Substitutions in a minibinder against an Rrf2 family regulator

The target is a bacterial transcriptional regulator of the Rrf2 family. Its site combines a helical surface, where nonpolar and charged side chains lie together, with neighboring strands and a glycine-rich loop.

Target sequence: MNGIINISEAASLALHSVALIASREKTTSVSEISGRLGVSEFHLAKVLQRLAKNGLVRSTRGPRGGFTLARKGESISLLDVYEAIEGPLENRSCLLEKKSCRKGKCILGNTVQAAALLLKNHLQTTRISDLGDIYASGGMS

Starting 65-residue minibinder: SNFQFDDDPEENEFFLDQYERYRAEVPGPLSRRERRRVFFDFLDQYGFSEKVKERAYRAYLKSLQ

Computed backbone of the complex, before any changes:
């Protein structure tokens, strides 16, 4: 567990994979995404299968197989992608998994709750189609 | 199970289960050549590299011994 905000590797891969798939006009293979993200093809394929089961991406059979978006990018929020992997995003007011502190008196004040709301709001209001050219060739070698 | 094409046991079990579901839709016993074709057809829906497909198939064959 690194950093203050802990997004699982699977959720992170899902967000980045859907963004990459959306940036392409043709099917995007697990091999291509694996090369861009630097992760094992089988780990990535498991994540993409879960996204497909949730109606966010679609696989294409045959030797040119791979993934496309299952619906238009303007209809897919980042929260849709996150929740396909992690389930419903809960508003957490405490970093501890158990509520050992007295309610209403947290040493972090309202900071954890404010950060959670800010993140959730961004995920809810950002559509896949709103993403810029994250994978522009000019920015990456 | 002897099916090990990845170091993560959960991933191996996941893909073995997915393949067995796919295989159940294909009728009959398969010749050796047909077995390879059906396994590669399953993998092709993901767009795996050829190296990874060959490694996965060898691991699958070992699991049948």
């Amino acid at each position: 567990m690194n950093g203050i905000i802990n997004i699982s590797e699977a959720a992170s891969l899902a967000l980045h994979s859907v963004a990459l798939i959306a940036s392409r006009e043709k099917t995007t293979s697990v091999s291509e995404i694996s090369g861009r993200l630097g992760v094992s093809e089988f780990h990535l394929a498991k994540v993409l299968q879960r996204l497909a089961k949730n109606g966010l991406v679609r696989s294409t059979r045959g030797p040119r197989g791979g993934f496309t978006l299952a619906r238009k990018g303007e209809s897919i929020s980042l929260l849709d992608v996150y929740e396909a992997i992690e389930g419903p995003l809960e508003n957490r007011s405490c970093l501890l998994e158990k509520k050992s502190c007295r309610k209403g008196k947290c040493i972090l004040g309202n900071t954890v709750q404010a950060a959670a709301l800010l993140l959730k709001n961004h995920l809810q209001t950002t559509r896949i189609s709103d993403l810029g050219d994250i994978y522009a060739s000019g920015g990456m070698s | 199970s002897n099916f090990q094409f990845d170091d993560d046991p959960e991933e191996n079990e996941f893909f073995l289960d997915q393949y067995e579901r796919y295989r159940a839709e294909v009728p009959g016993p398969l010749s050796r050549r047909e077995r390879r074709r059906v396994f590669f057809d399953f993998l092709d829906q993901y767009g795996f590299s050829e190296k990874v497909k060959e490694r996965a198939y060898r691991a699958y064959l070992k699991s049948l011994q």

All structures and binding effects here are computed predictions, so experiments might show otherwise.

In the starting model, the binder meets the target mainly through helix 1, the end of helix 2 and the following loop. Substitutions always refer to the binder.

Mutant 1. If p.Leu43Met, p.Gly47Leu and p.Ala56Glu are made, the starting design is predicted to remain by far the better binder. Loop residue Gly47 originally forms a backbone hydrogen bond with target Ser31, Ala56 in helix 3 rests against target Phe42, and Leu43 in helix 2 has no stable contact. The mutant has no reliable placement, perhaps because leucine restricts the loop or glutamate puts charge beside an aromatic ring.

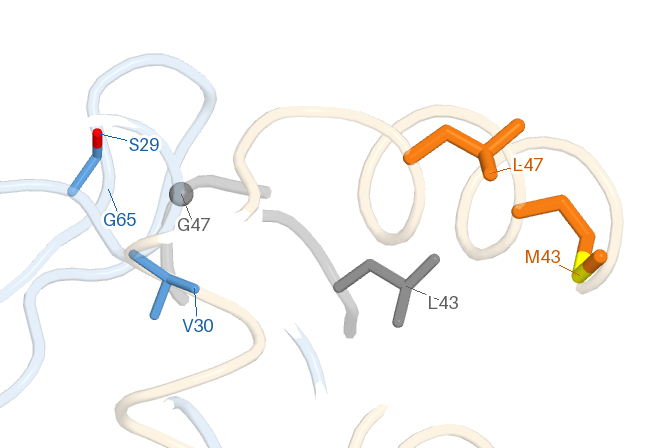
p.Gly47Leu and p.Leu43Met are overlaid on the earlier pose, with old side chains gray, new ones orange, and target Ser29, Val30 and Gly65 blue. These views use one predicted model apiece and draw its polar contacts as dashes; only those that persist from model to model count as bonds in the text.

Mutant 2. As a result of p.Phe14Asp, p.Phe15Leu and p.Gln45Leu, predicted affinity is lost. The two helix 1 phenylalanines together cover target Phe42, Ala45, Lys46 and Gln49, while Gln45 in helix 2 contacts target Arg61 and Gly66. The new contacts are uncertain, but removing both rings plausibly reduces the buried nonpolar surface.

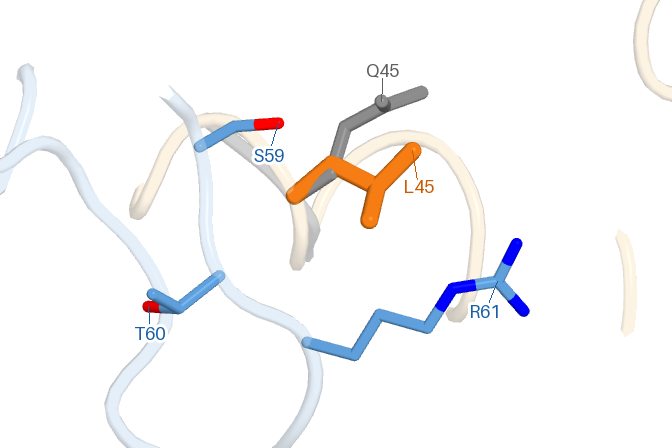
p.Gln45Leu is shown with target Ser59, Thr60 and Arg61.

Mutant 3. For p.Glu11Tyr, p.Tyr46Asn and p.Ala56Trp, the computed verdict is strongly detrimental. Tyr46, at the end of helix 2, lies against target Val30, Ala45 and Phe67 and hydrogen bonds to target Gln49, a span that asparagine is probably too short to cover. Bulky rings also replace Glu11 in helix 1, which bonds to target His43, and the small Ala56. No dependable bound arrangement emerges.

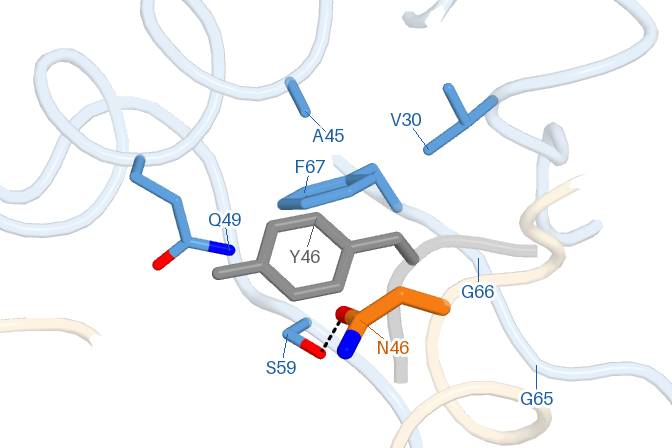
p.Tyr46Asn is shown with target Val30, Ala45, Gln49 and Phe67.

Mutant 4. The combination of p.Tyr22Lys, p.Asp44Ser and p.Phe48Tyr is predicted to be a major setback. Beforehand, Tyr22 in helix 1 meets target Arg61, Asp44 in helix 2 meets target Gly62 and Pro63, and loop residue Phe48 sits among target Val30, Glu41, Phe42 and Ala45. Burying a hydroxyl there may be costly, although the mutant's position is too uncertain to show this.

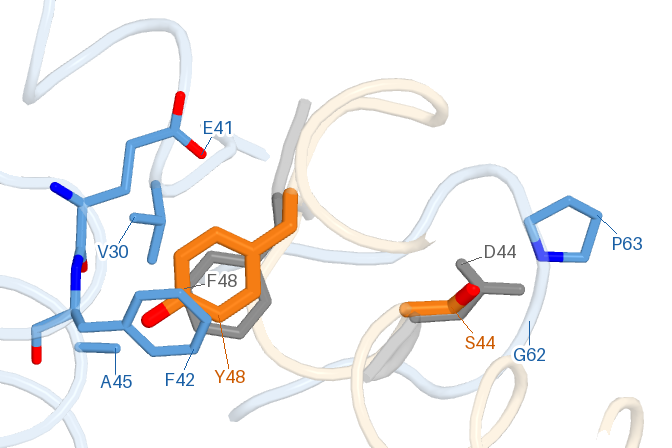
p.Phe48Tyr and p.Asp44Ser are overlaid on the earlier pose near target Val30, Phe42, Ala45 and Pro63.

Mutant 5. The binder bearing p.Glu10Gln, p.Asp44Ser and p.Tyr46Met is expected to engage the target far less tightly than the starting design. Glu10 in helix 1 only grazes target Lys46, whereas Asp44 and Tyr46 sit within the interface. Methionine retains nonpolar character but lacks tyrosine's ring and the hydroxyl available to target Gln49. This may contribute, though the new contacts are unresolved.

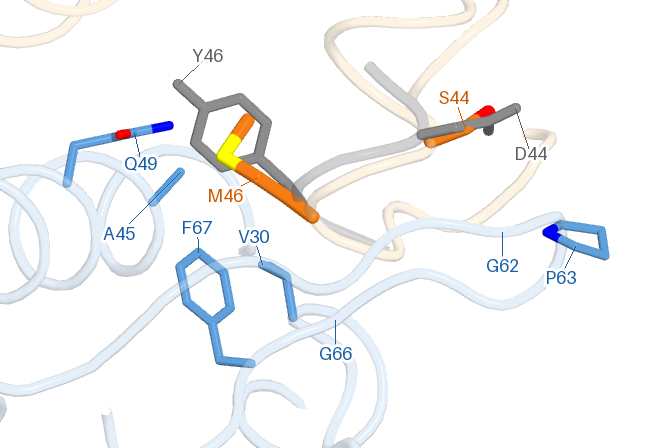
p.Tyr46Met and p.Asp44Ser are shown with target Val30, Gln49, Pro63 and Phe67.

Mutant 6. If p.Glu11Gln, p.Gln45Asn and p.Phe48Lys are introduced, the starting design is predicted to stay well ahead. Glu11 loses its charge near target His43 and Lys46, and Gln45 shortens beside target Arg61. The harshest change is arguably at binder position 48, where a charged chain replaces a ring lying against target Val30 and Ala45. The mutant cannot be placed with confidence.

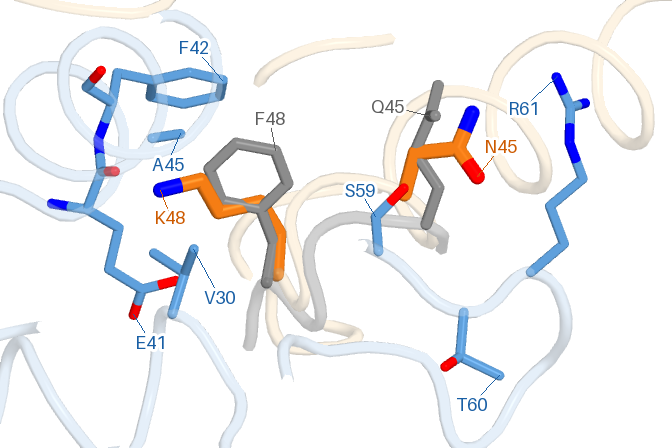
p.Gln45Asn and p.Phe48Lys are overlaid on the earlier pose near target Val30, Phe42, Ala45 and Arg61.

Mutant 7. As a result of p.Phe15Tyr, p.Tyr22Val and p.Val52Ile, predicted affinity rises greatly, and this becomes the best design so far. Phe15 lay against target Phe42, Ala45 and Lys46, but Tyr15 only brushes the first of these. Val22 gives up the contact with target Arg61, and Ile52 in helix 3 keeps target Glu41 but leaves target Phe42. Elsewhere, binder Glu10, Glu11 and Phe14 gather around target Phe42, while binder Phe5 leaves it and Glu11 releases target His43. The local losses do not explain the gain, which may come from this repacking of helix 1. All three substitutions carry forward, with their separate effects unknown.

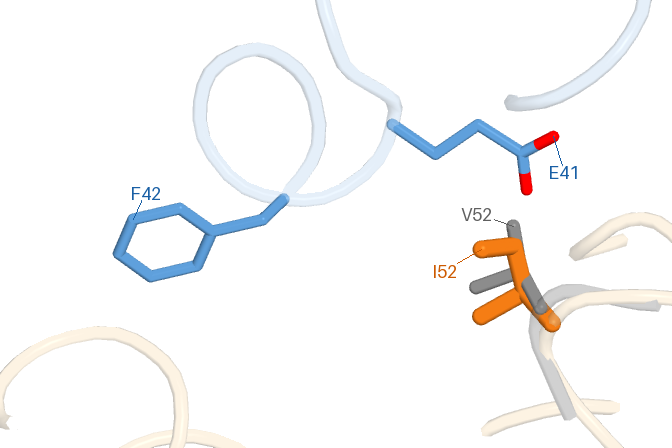
p.Val52Ile is shown with target Glu41 and Phe42.

Mutant 8. For p.Glu10Asp, p.Phe14Gly and p.Phe48Met, the modelled effect is strongly detrimental relative to mutant 7. There, Glu10 forms a salt bridge with target Lys46, Phe14 covers target Phe42, Ala45 and Lys46, and Phe48 meets target Val30, Glu41 and Ala45. The new geometry is undetermined, but glycine removes a broad packing surface and may weaken helix 1, while aspartate shortens the acid's reach.

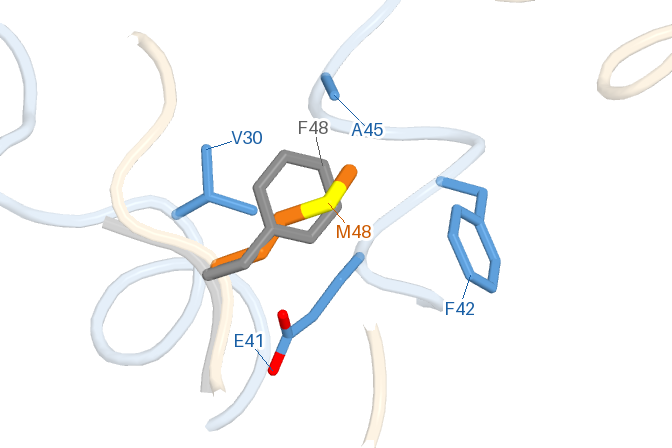
p.Phe48Met is shown with target Val30, Glu41, Phe42 and Ala45.

Mutant 9. Together, p.Glu11Leu, p.Asp44Asn and p.Ser49Leu are expected to be a large step back. In mutant 7, Glu11 leans on target Phe42, Asp44 skims target Gly65, and loop residue Ser49 hydrogen bonds to target Glu41 through both backbone and side chain. Leucine cannot supply serine's hydroxyl, which offers one possible explanation in the absence of a reliable complex.

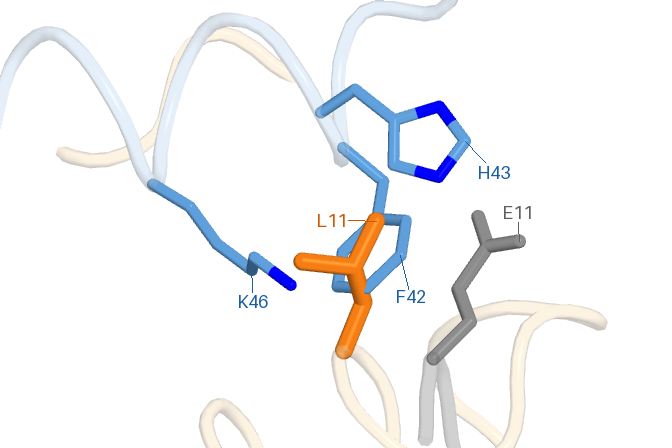
p.Glu11Leu is overlaid on the earlier pose near target Phe42, His43 and Lys46.

Mutant 10. The binder bearing p.Phe14Glu, p.Asp41Glu and p.Phe48Val is predicted to hold the target far less tightly than mutant 7. Asp41 in helix 2 forms a salt bridge with target Arg61, and glutamate preserves the charge but alters its reach. The other substitutions remove rings that both touch target Ala45. Lost nonpolar packing is a plausible cause, although the resulting contacts are unclear.

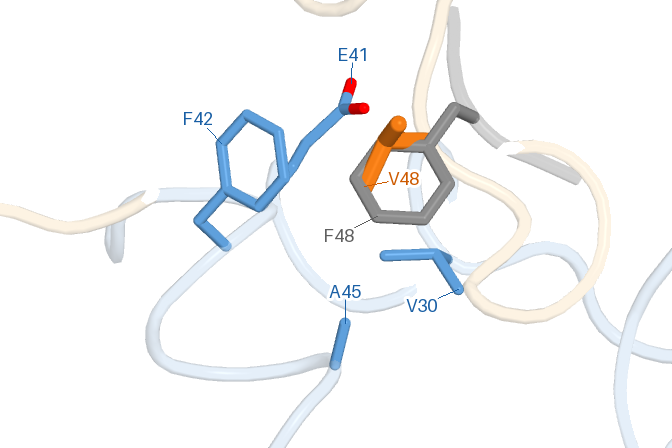
p.Phe48Val is shown with target Val30, Glu41, Phe42 and Ala45.

Mutant 11. If p.Gln18Gly, p.Gln45Asp and p.Phe48Met are made, mutant 7 is predicted to be outperformed, so all three carry forward into the best design so far. Gln45 had hydrogen bonded to target Ser59. Asp45 instead forms a salt bridge with target Arg61 and a hydrogen bond to the backbone of target Gly62, while keeping the backbone bond to target Gly66. Met48 preserves the packing against target Val30, Glu41 and Ala45, and Gly18 in helix 1 loses glutamine's bond to target Gln49. Binder Tyr46 now bonds to that residue but stops packing against target Val30, and binder Asp44 gains packing with target Pro63 and a backbone bond to target Gly65. Better pairing with the target loop may explain the gain, though no substitution is isolated. The result also suggests that Met48 alone does not account for mutant 8.

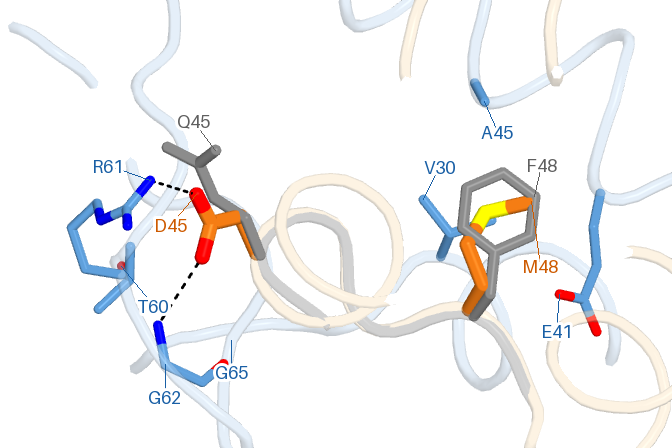
p.Gln45Asp and p.Phe48Met are shown with target Val30, Glu41, Ala45, Arg61 and Gly62.

Mutant 12. As a result of p.Glu11Phe, p.Arg21Lys and p.Asp44Glu, predicted affinity falls sharply from that of mutant 11. In that design, Glu11 touches target Phe42, Arg21 in helix 1 scarcely reaches target Gln49, and Asp44 fits against target Pro63 and Gly65. A longer acid might disturb that fit, but the mutant has no settled position and the contacts do not identify a cause.

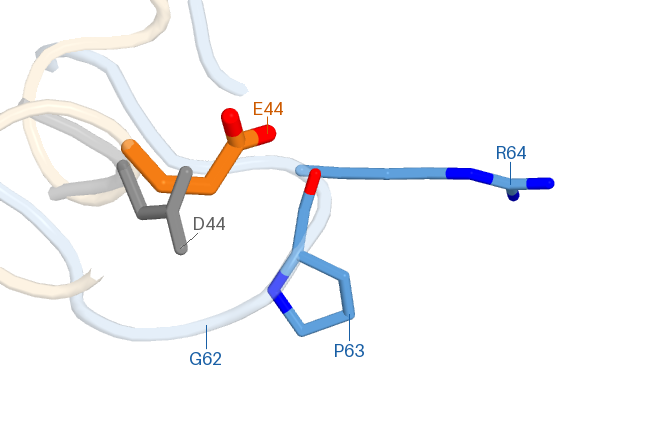
p.Asp44Glu is shown with target Gly62, Pro63 and Arg64.

Mutant 13. For p.Asp8Ile, p.Glu10Pro and p.Met48Gln, the computed verdict is severely detrimental. Loop residue Asp8 has only a marginal contact with target Phe42. Proline removes the charge that Glu10 pairs with target Lys46, and glutamine brings a polar amide to the position facing target Val30 and Ala45. Either could matter, since the mutant's interface remains undefined.

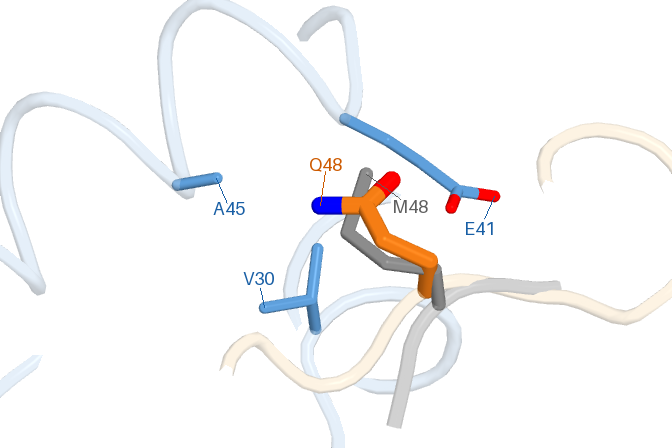
p.Met48Gln is overlaid on the earlier pose near target Val30, Glu41 and Ala45.

Mutant 14. The set p.Asp44Glu, p.Tyr46Asn and p.Ser49Ala is predicted to be a major setback. In mutant 11, Tyr46 rests against target Ala45, Ser59 and Phe67 and bonds to target Gln49. Its ring disappears along with the Ser49 hydroxyl that bonds to target Glu41, while Asp44 lengthens beside target Pro63. No trustworthy placement results, possibly because neighboring anchors weaken together.

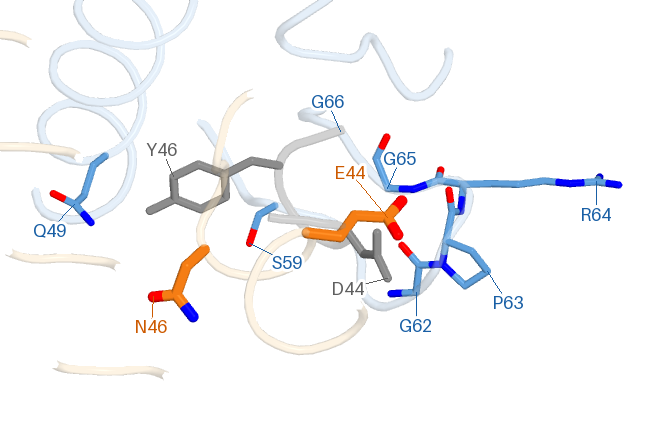
p.Tyr46Asn and p.Asp44Glu are overlaid on the earlier pose near target Gln49, Ser59, Pro63 and Gly65.

Mutant 15. The binder bearing p.Arg21Gln, p.Tyr46Ser and p.Met48Asn is expected to engage the target much less tightly than mutant 11. Arg21 is peripheral, but Tyr46 and Met48 together cover target Val30, Ala45 and Phe67. Smaller polar side chains probably cover this nonpolar patch poorly, although their actual contacts cannot be assigned.

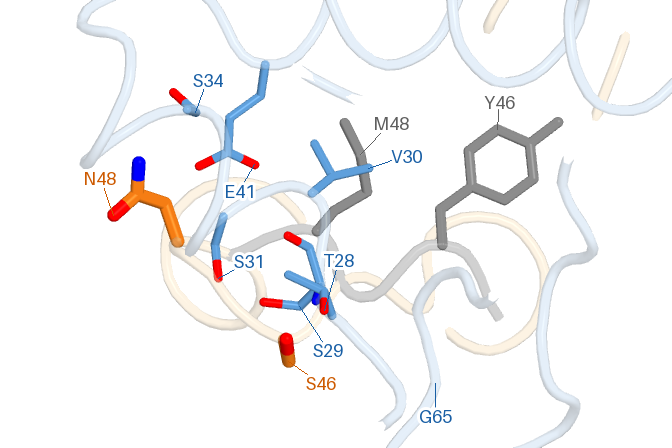
p.Tyr46Ser and p.Met48Asn are overlaid on the earlier pose near target Val30, Ser31, Glu41 and Gly65.

Mutant 16. If p.Asp45Leu, p.Tyr46Gln and p.Met48Tyr are made, mutant 11 is predicted to remain much the better binder. Leucine cannot reproduce the salt bridge from Asp45 to target Arg61, glutamine lacks the ring that meets target Phe67, and tyrosine may fit less easily than flexible methionine beside target Val30. These remain inferences because the bound geometry is uncertain.

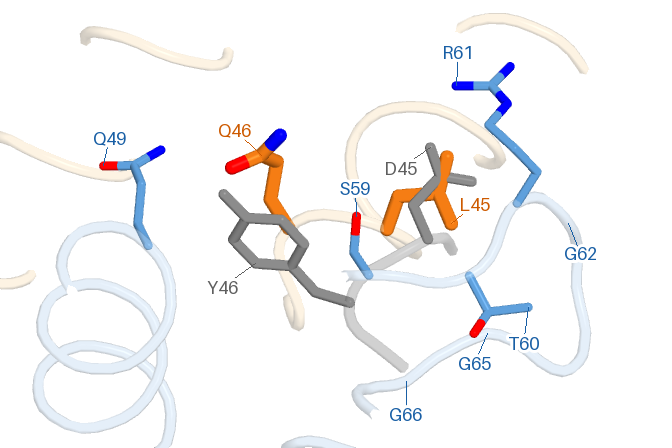
p.Asp45Leu and p.Tyr46Gln are overlaid on the earlier pose near target Gln49, Ser59, Arg61 and Gly62.

The best design overall is mutant 11, which carries p.Phe15Tyr, p.Gln18Gly, p.Tyr22Val, p.Gln45Asp, p.Phe48Met and p.Val52Ile. It is predicted to bind far better than the starting design, and its interface is modelled with confidence.

Final sequence: SNFQFDDDPEENEFYLDGYERVRAEVPGPLSRRERRRVFFDFLDDYGMSEKIKERAYRAYLKSLQ

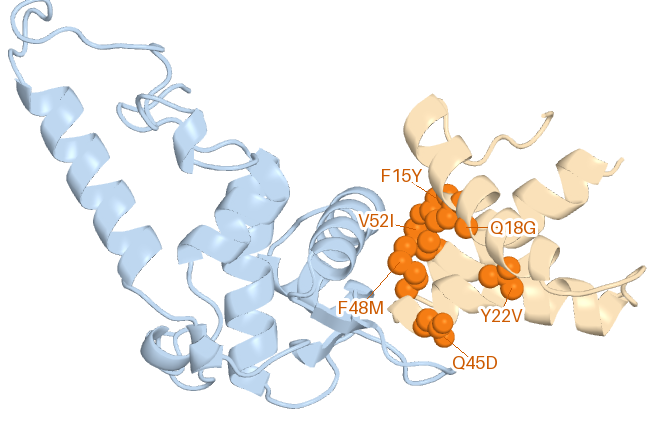
The final complex is shown with the target pale blue, the binder pale orange and side chains that differ from the start as orange spheres.

The predictions favor an interface built on binder residues 44 to 49, whose backbone hydrogen bonds to target Val30, Ser31, Glu41, Gly65 and Gly66. On the binder, they favor aspartates at 41 and 45 for target Arg61, aspartate at 44 beside target Pro63, and tyrosine at 46 to combine nonpolar packing with a bond to target Gln49. The following loop suits glycine at 47, methionine or phenylalanine at 48, and serine at 49 for target Glu41. In helix 1, the favored arrangement places Phe14 over target Phe42, Ala45 and Lys46, with Glu10 paired to the lysine and Glu11 against the target's ring.

The predictions disfavor designs that remove the rings at binder positions 14 or 46, put small or polar side chains at 48, enlarge Gly47, replace Asp44 or drop the Ser49 hydroxyl. Added nonpolar bulk is no general remedy, as every mutant with leucine at 11, 45, 47 or 49 is predicted to bind less well. Because the substitutions always come in groups, each positional preference is an inference from their combined effects.